The surface our binder covers is a mostly hydrophobic helix face, with a tryptophan-bearing strand beside it and acidic side chains around its rim. It belongs to a DUF4259 domain-containing protein from Actinomycetota.

Here is the target: MDEWDPRNPESPTVRYDLGDWSLEERVELVELLAQADVRHDWDGTELLVPADAETIVDAILDEVEDADDAPAVLTGELEEFELDEWTTADRVEFAAVLVERGIGHRWEDNLLLVRVDDADAVEDLLDEFDR

And here is our starting minibinder, 68 residues long: SPLSALSSADLMKYMLNLVADFVRERLAIRRAGGPDMKKQIREARRRFNKKWDEYEAAYEAALERERQ

Predicted starting complex, target first:
């Protein structure tokens, strides 16, 4: 039972109707699902996941829905901050701080990418953050 | 272009799959931990960005067609 297949009736599946989600919200969701090693598929605007992932997926969906992200296209030179020991909750909380300050950012696994022009501000915010 | 025949829903699915594939590739490169890790991630990001820009342009065009 190593493979989940949503077309196989013996592969229990849960569906989430995300038809009212923006592209940016779905991108953030897929990044978080992939980082958490949660297999998934799409049927139109419905997200399909293995039934045994329901609890993790519910938590991720809550995180994405609670985030007030301003989508930002990151262009130019980027600075990377390696946050290996941060939990997903830490990352979500810090992303909310960045959004509040209008700082464009992107997560790549445990890396936070920001524009070089914002790097000093981000470093100050990291110092204020309890980790 | 062949992308011009796709609906916005099809293009959305392809774009989301590009994201998942890039994240998985990035994680695999980090797990391998080789001396070329940073270069390999930059190259994967460039491939992803190129496909993303192409699909996003097609997606916006599909949305416009579907409004008419």
């Amino acid at each position: 039972m190593d493979e989940w297949d949503p077309r196989n009736p013996e592969s229990p599946t849960v569906r989430y109707d995300l038809g009212d989600w923006s592209l940016e919200e779905r991108v953030e969701l897929v990044e978080l699902l992939a980082q958490a090693d949660v297999r998934h598929d799409w049927d139109g605007t419905e997200l399909l996941v293995p039934a045994d992932a329901e609890t993790i997926v519910d938590a991720i969906l809550d995180e994405v829905e609670d985030a007030d992200d301003a989508p930002a296209v990151l262009t130019g030179e980027l600075e990377e901050f390696e946050l290996d020991e941060w939990t997903t909750a830490d990352r979500v909380e810090f992303a909310a701080v960045l959004v509040e300050r209008g700082i464009g950012h992107r997560w790549e696994d445990n890396l936070l990418l920001v524009r070089v022009d914002d790097a000093d501000a981000v470093e100050d915010l990291l110092d204020e953050f309890d980790r | 272009s062949p992308l011009s025949a796709l609906s916005s829903a099809d293009l959305m699915k392809y774009m989301l799959n590009l994201v998942a594939d890039f994240v998985r590739e990035r994680l695999a490169i980090r797990r391998a931990g080789g001396p070329d890790m940073k270069k390999q991630i930059r190259e994967a990001r460039r491939r992803f960005n190129k496909k993303w820009d192409e699909y996003e342009a097609a997606y916006e065009a599909a949305l416009e067609r579907e409004r008419q």

Every structure and every effect on binding here is computed, not measured.

At the outset, the binder's first helix does most of the work. Its L16 nestles among target R26, V27, V30 and W42, while its arginines reach toward target E108 and D109. We compare each candidate with the parent sequence, meaning the best design so far.

We begin with K13M; relative to the parent sequence, predicted binding deteriorates. The lysine forms a salt bridge with target D41, lies against W42 and hydrogen-bonds to that tryptophan's backbone. Methionine can supply neither polar interaction, which may be why the binder has no reliable placement.

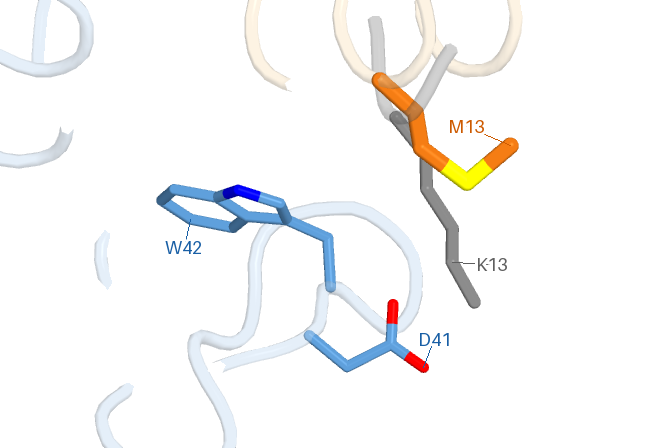
K13M beside target D41 and W42, with the old side chain gray, the new one orange and target residues blue. In every panel, a dashed line is a polar contact in that particular model; the discussion ignores those that don't recur across predictions.

The binder bearing M15I, V23F and R45N is predicted to stick worse than the parent sequence. In the parent, M15 grazes target L23, V23 rests on E31, A34 and Q35, and R45, from the second helix, pairs with E108. No dependable pose emerges. Crowding by phenylalanine or the lost charge could be responsible, but we cannot separate the edits.

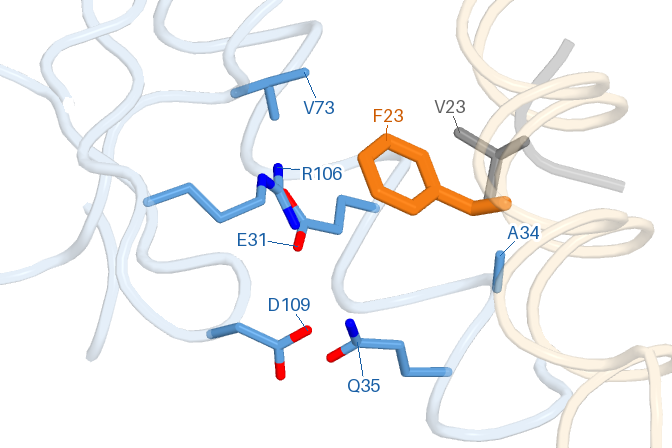
V23F with target E31, A34, Q35, R106 and D109.

After R26A, L27V and W52R, modelled binding deteriorates sharply. Binder R26 normally forms salt bridges with target E108 and D109, L27 meets Q35, and W52 brushes L23 and V27. The candidate's placement is uncertain. Removing a charge near acids and adding one near hydrophobic residues could both contribute.

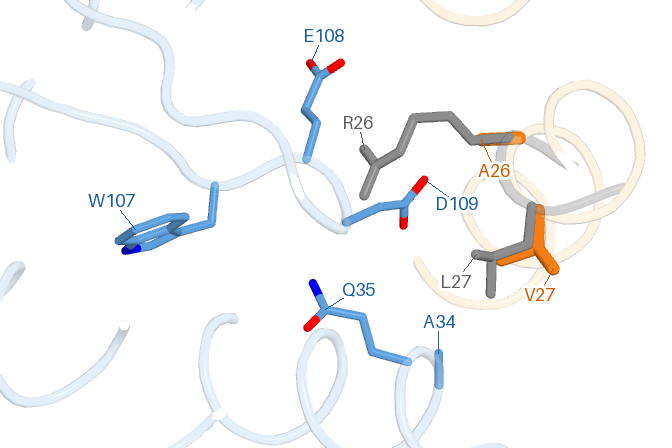
R26A and L27V, laid onto the parent's pose, near target A34, Q35, E108 and D109.

Next come V19R and R30Y; predicted binding stays about the same, and we keep the parent. Binder V19 touches target V27, V30 and E31. In a shifted pose, arginine gives up V30 but gains a salt bridge with E31, while the tyrosine loses binder R30's contact with target D109. The gains and losses may cancel.

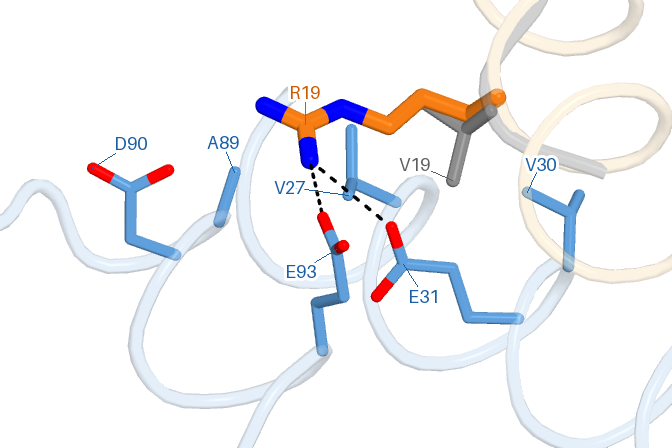
V19R near target V27, V30 and E31, with the old binder laid onto the new pose.

The candidate carrying E54A is expected to hold the target far worse than the parent does. E54 sits on the binder's second helix without any lasting target contact, yet with alanine there, no convincing complex forms. The contacts do not explain this.

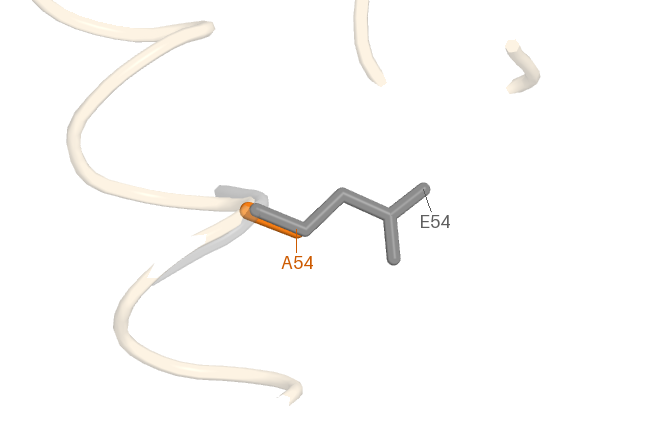
E54A laid onto the parent's pose, with no target residue close enough to draw.

With R26K, computed binding deteriorates. Lysine keeps the positive charge, but the binder can no longer be placed with confidence. In this parent's pose, arginine's broad, forked tip may span target E108 and D109 in a way that a single amino group cannot.

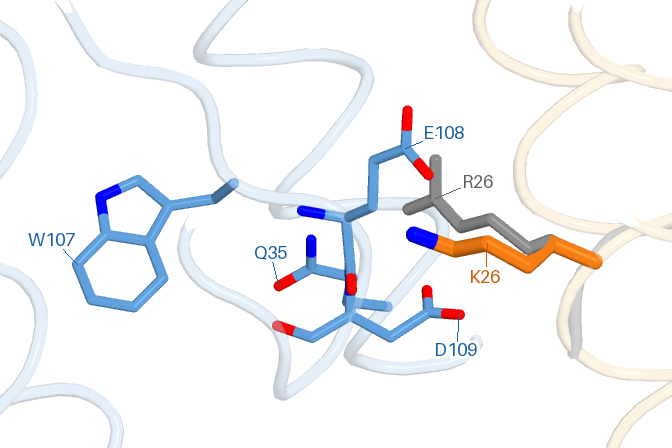
R26K laid onto the parent's pose, near target Q35, W107, E108 and D109.

Now take L27I, K38A and N49E; predicted binding improves, and this becomes the parent sequence. Where leucine pressed against target Q35, isoleucine only skims A34 and Q35. The other two positions, on the binder's second helix, have no stable partner before or after, so the contacts leave the gain unexplained.

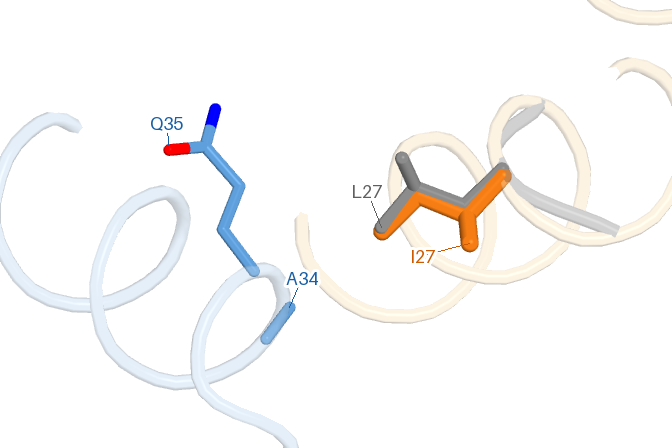
L27I beside target A34 and Q35, with the old binder laid onto the new pose.

The binder bearing L16V and R45H is predicted to stick far worse than its parent. Binder R45 has no steady partner by now, whereas L16 still fills the space among target R26, V27, V30 and W42. The candidate finds no trustworthy pose. Valine's shorter reach is the natural suspect, though neither edit is tested alone.

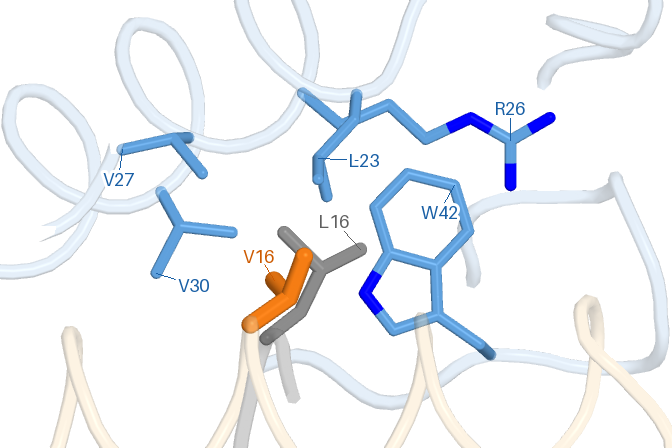
L16V among target L23, R26, V27, V30 and W42.

After R26V and W52Y, modelled binding improves, and both edits carry forward. Binder R26 has already lost its salt bridges in the parent, and valine makes no steady contact either. The tryptophan lay against target L23 and V27; tyrosine touches them, and T88, only lightly.

Notice that the pose shifts. Binder V19 leaves target E31, binder F22 settles on target A89 and V92, and binder R30 pairs with target E100. The smaller side chains may together let the binder engage this other target helix.

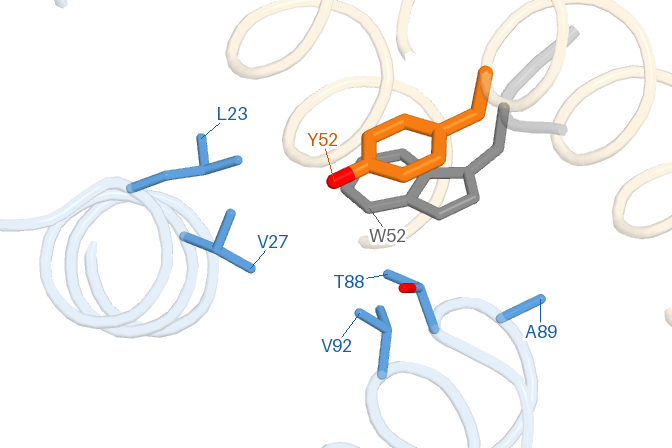
W52Y with target L23, V27, T88, A89 and V92.

Consider L16W and F22R; relative to the parent sequence, predicted binding falls steeply. Tryptophan may be too large for the leucine's niche beside target V30 and W42, and arginine brings a charge where phenylalanine covered target A89 and V92. With no reliable pose, both remain inferences.

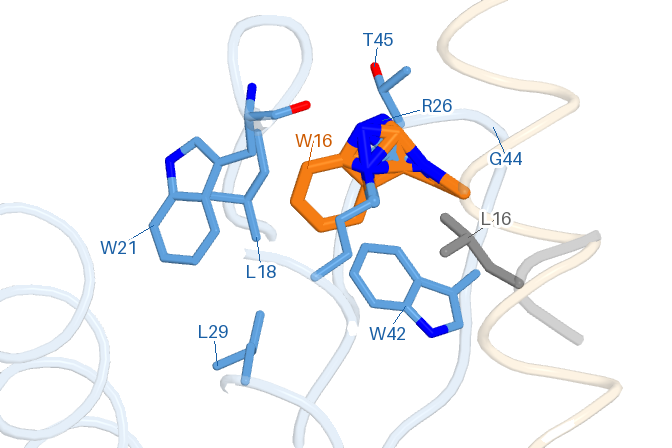
L16W among target L18, W21, R26, L29 and W42.

The candidate with A20M and F22K is expected to bind far worse than the parent. Binder A20 just reaches target V30, A34 and H40, where methionine may lack room. Lysine again puts a charge in place of the ring lying on target A89 and V92. No clear pose results, consistent with a hydrophobic preference at binder position 22, although that position never changes alone.

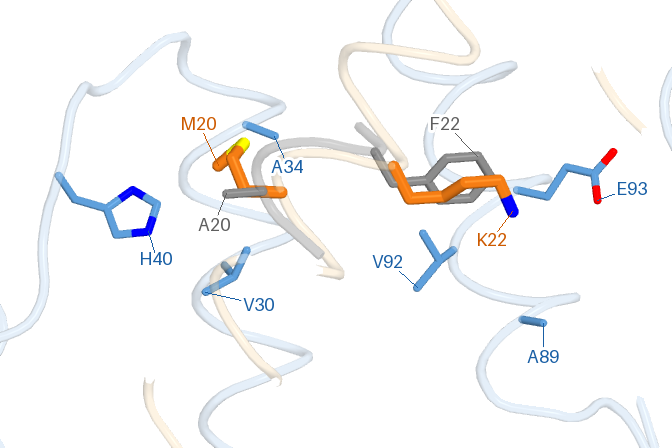
A20M and F22K with target V30, A34, H40, A89, V92 and E93.

Following L16I and I27T, computed binding deteriorates. Isoleucine at 16 keeps target R26, V30 and W42 but loses V27, and threonine drops the faint contact with target A34 and Q35. Binder M12 gains target L23, while K13 lets go of D41 and W42 entirely. Branching near the backbone, which isoleucine shares with valine, may seat this end of the helix poorly.

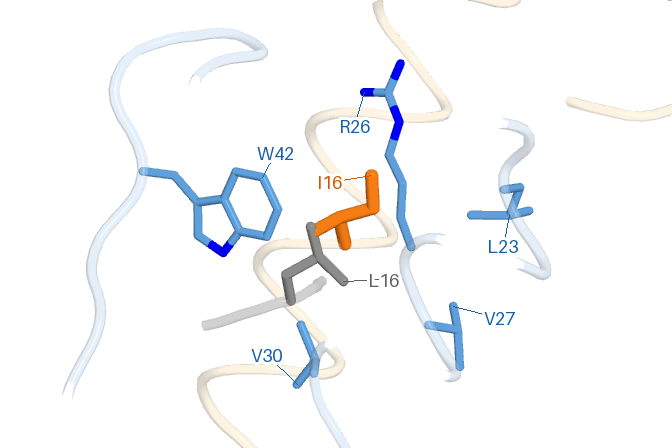
L16I among target L23, R26, V27, V30 and W42.

We turn to R30V; predicted binding is essentially unchanged, so the parent stays. The arginine touches target V97 and forms a salt bridge with E100, but also sits near the positive R101. Valine keeps only a contact with E100, and binder R31 takes over the salt bridge, which plausibly compensates.

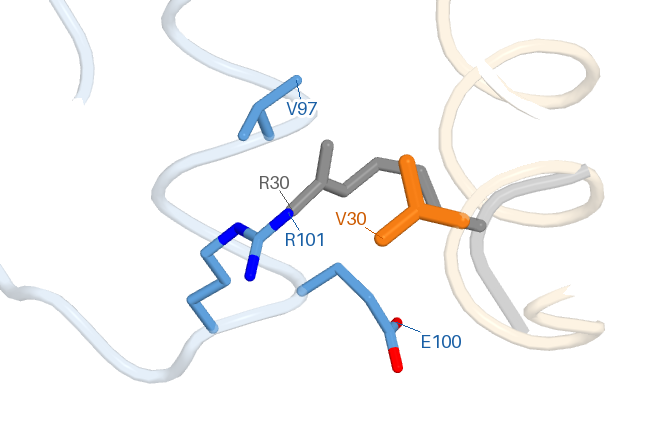
R30V beside target V97, E100 and R101.

The binder bearing I29L and R47S is predicted to stick better than the parent sequence, and replaces it. These edits fall one on each binder helix, and neither position engages the target consistently, before or after. The contacts offer no explanation.

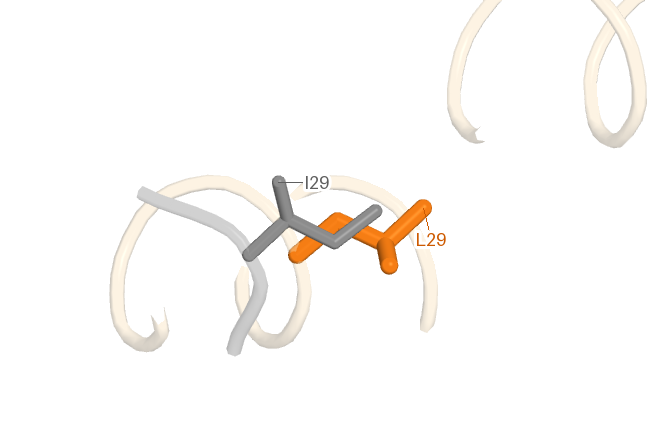
I29L, with no target residue close enough to draw.

After Y52I and Y59E, modelled binding deteriorates. Binder Y52 brushes target L23 and V27, and Y59 rests on L23; neither replacement keeps a contact. Binder V19 also loses target V27, and binder R24 approaches the like-charged target R39. Uncovering the hydrophobic patch is a likely cost.

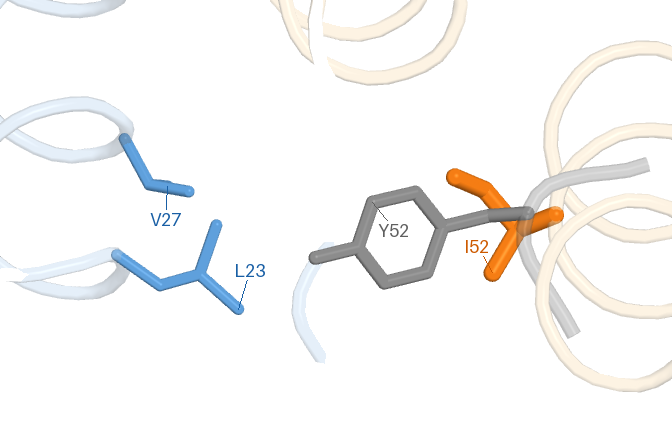
Y52I beside target L23 and V27.

Now V19R and R30Y return, joined by Y59I; predicted binding deteriorates greatly. In this parent, V19 meets target V27, V30 and E31, R30 pairs with target E100, and Y59 covers target L23. The candidate has no credible pose. The first two edits were tolerated earlier, so the changed interface, the added edit or both may make the difference.

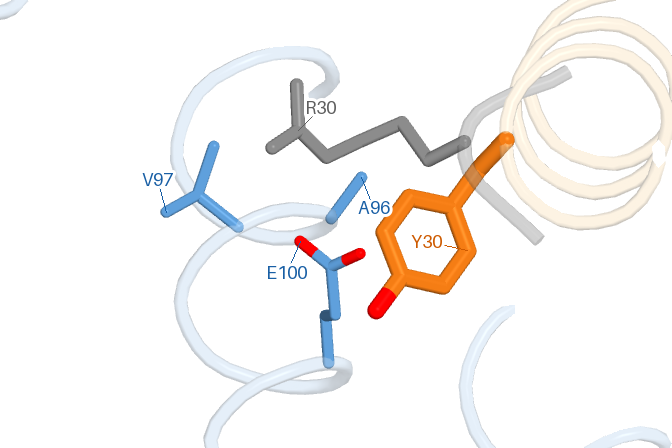
R30Y laid onto the parent's pose, near target A96, V97 and E100.

The candidate carrying Q40R is expected to hold the target better than the parent, and we keep it. Neither side chain at this second-helix position contacts the target steadily. Elsewhere, binder V19 gains target V92, F22 trades A89 for E93, and V23 moves from E31 and A34 to A96. The benefit appears indirect, by a route the contacts do not reveal.

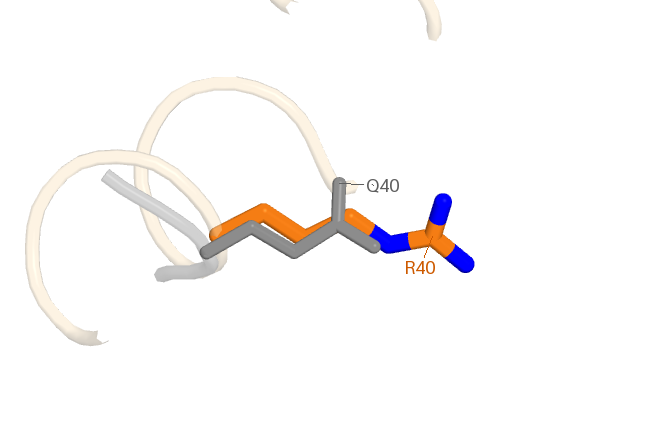
Q40R, with no target residue close enough to draw.

That candidate is the best overall, predicted to bind far better than the start. It carries R26V, L27I, I29L, K38A, Q40R, R47S, N49E and W52Y.

Here is its sequence: SPLSALSSADLMKYMLNLVADFVREVIALRRAGGPDMAKRIREARRSFEKKYDEYEAAYEAALERERQ

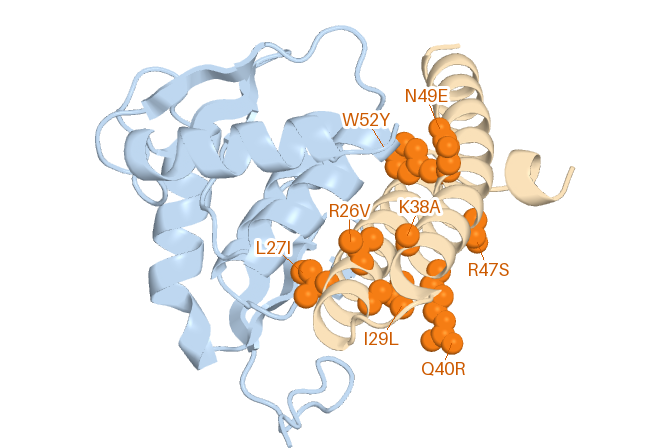
The whole final complex, with the target pale blue, the binder pale orange and side chains that differ from the start as orange spheres.

So what does this target want? The predictions favor a hydrophobic binder face spanning two target helices. At one end, they favor leucine at binder position 16, against target V27, V30 and W42, and lysine at 13, hydrogen-bonded to the W42 backbone. Binder M12, M15 and Y59 cover target L23, and binder V19 reaches both helices.

Along the other target helix, the favored design lays binder F22 on target V92, and gathers the aliphatic side chains of binder V23, V26 and I27 around target A96. Binder F48, E49 and Y52 cover target T88 and A89. Positive charges meet the acidic rim: binder R45 pairs with target D90 and E93, and binder R30 with target E100, a job its neighbor R31 seems able to assume.

The predictions argue against methionine at binder position 13 and alanine at 54. Less certainly, because those edits come in groups, they disfavor reshaping L16, putting a positive charge at 22, or stripping the aromatic rings from 52 and 59. They also reward attention beyond the contact surface, since several predicted gains come from positions with no steady hold on the target.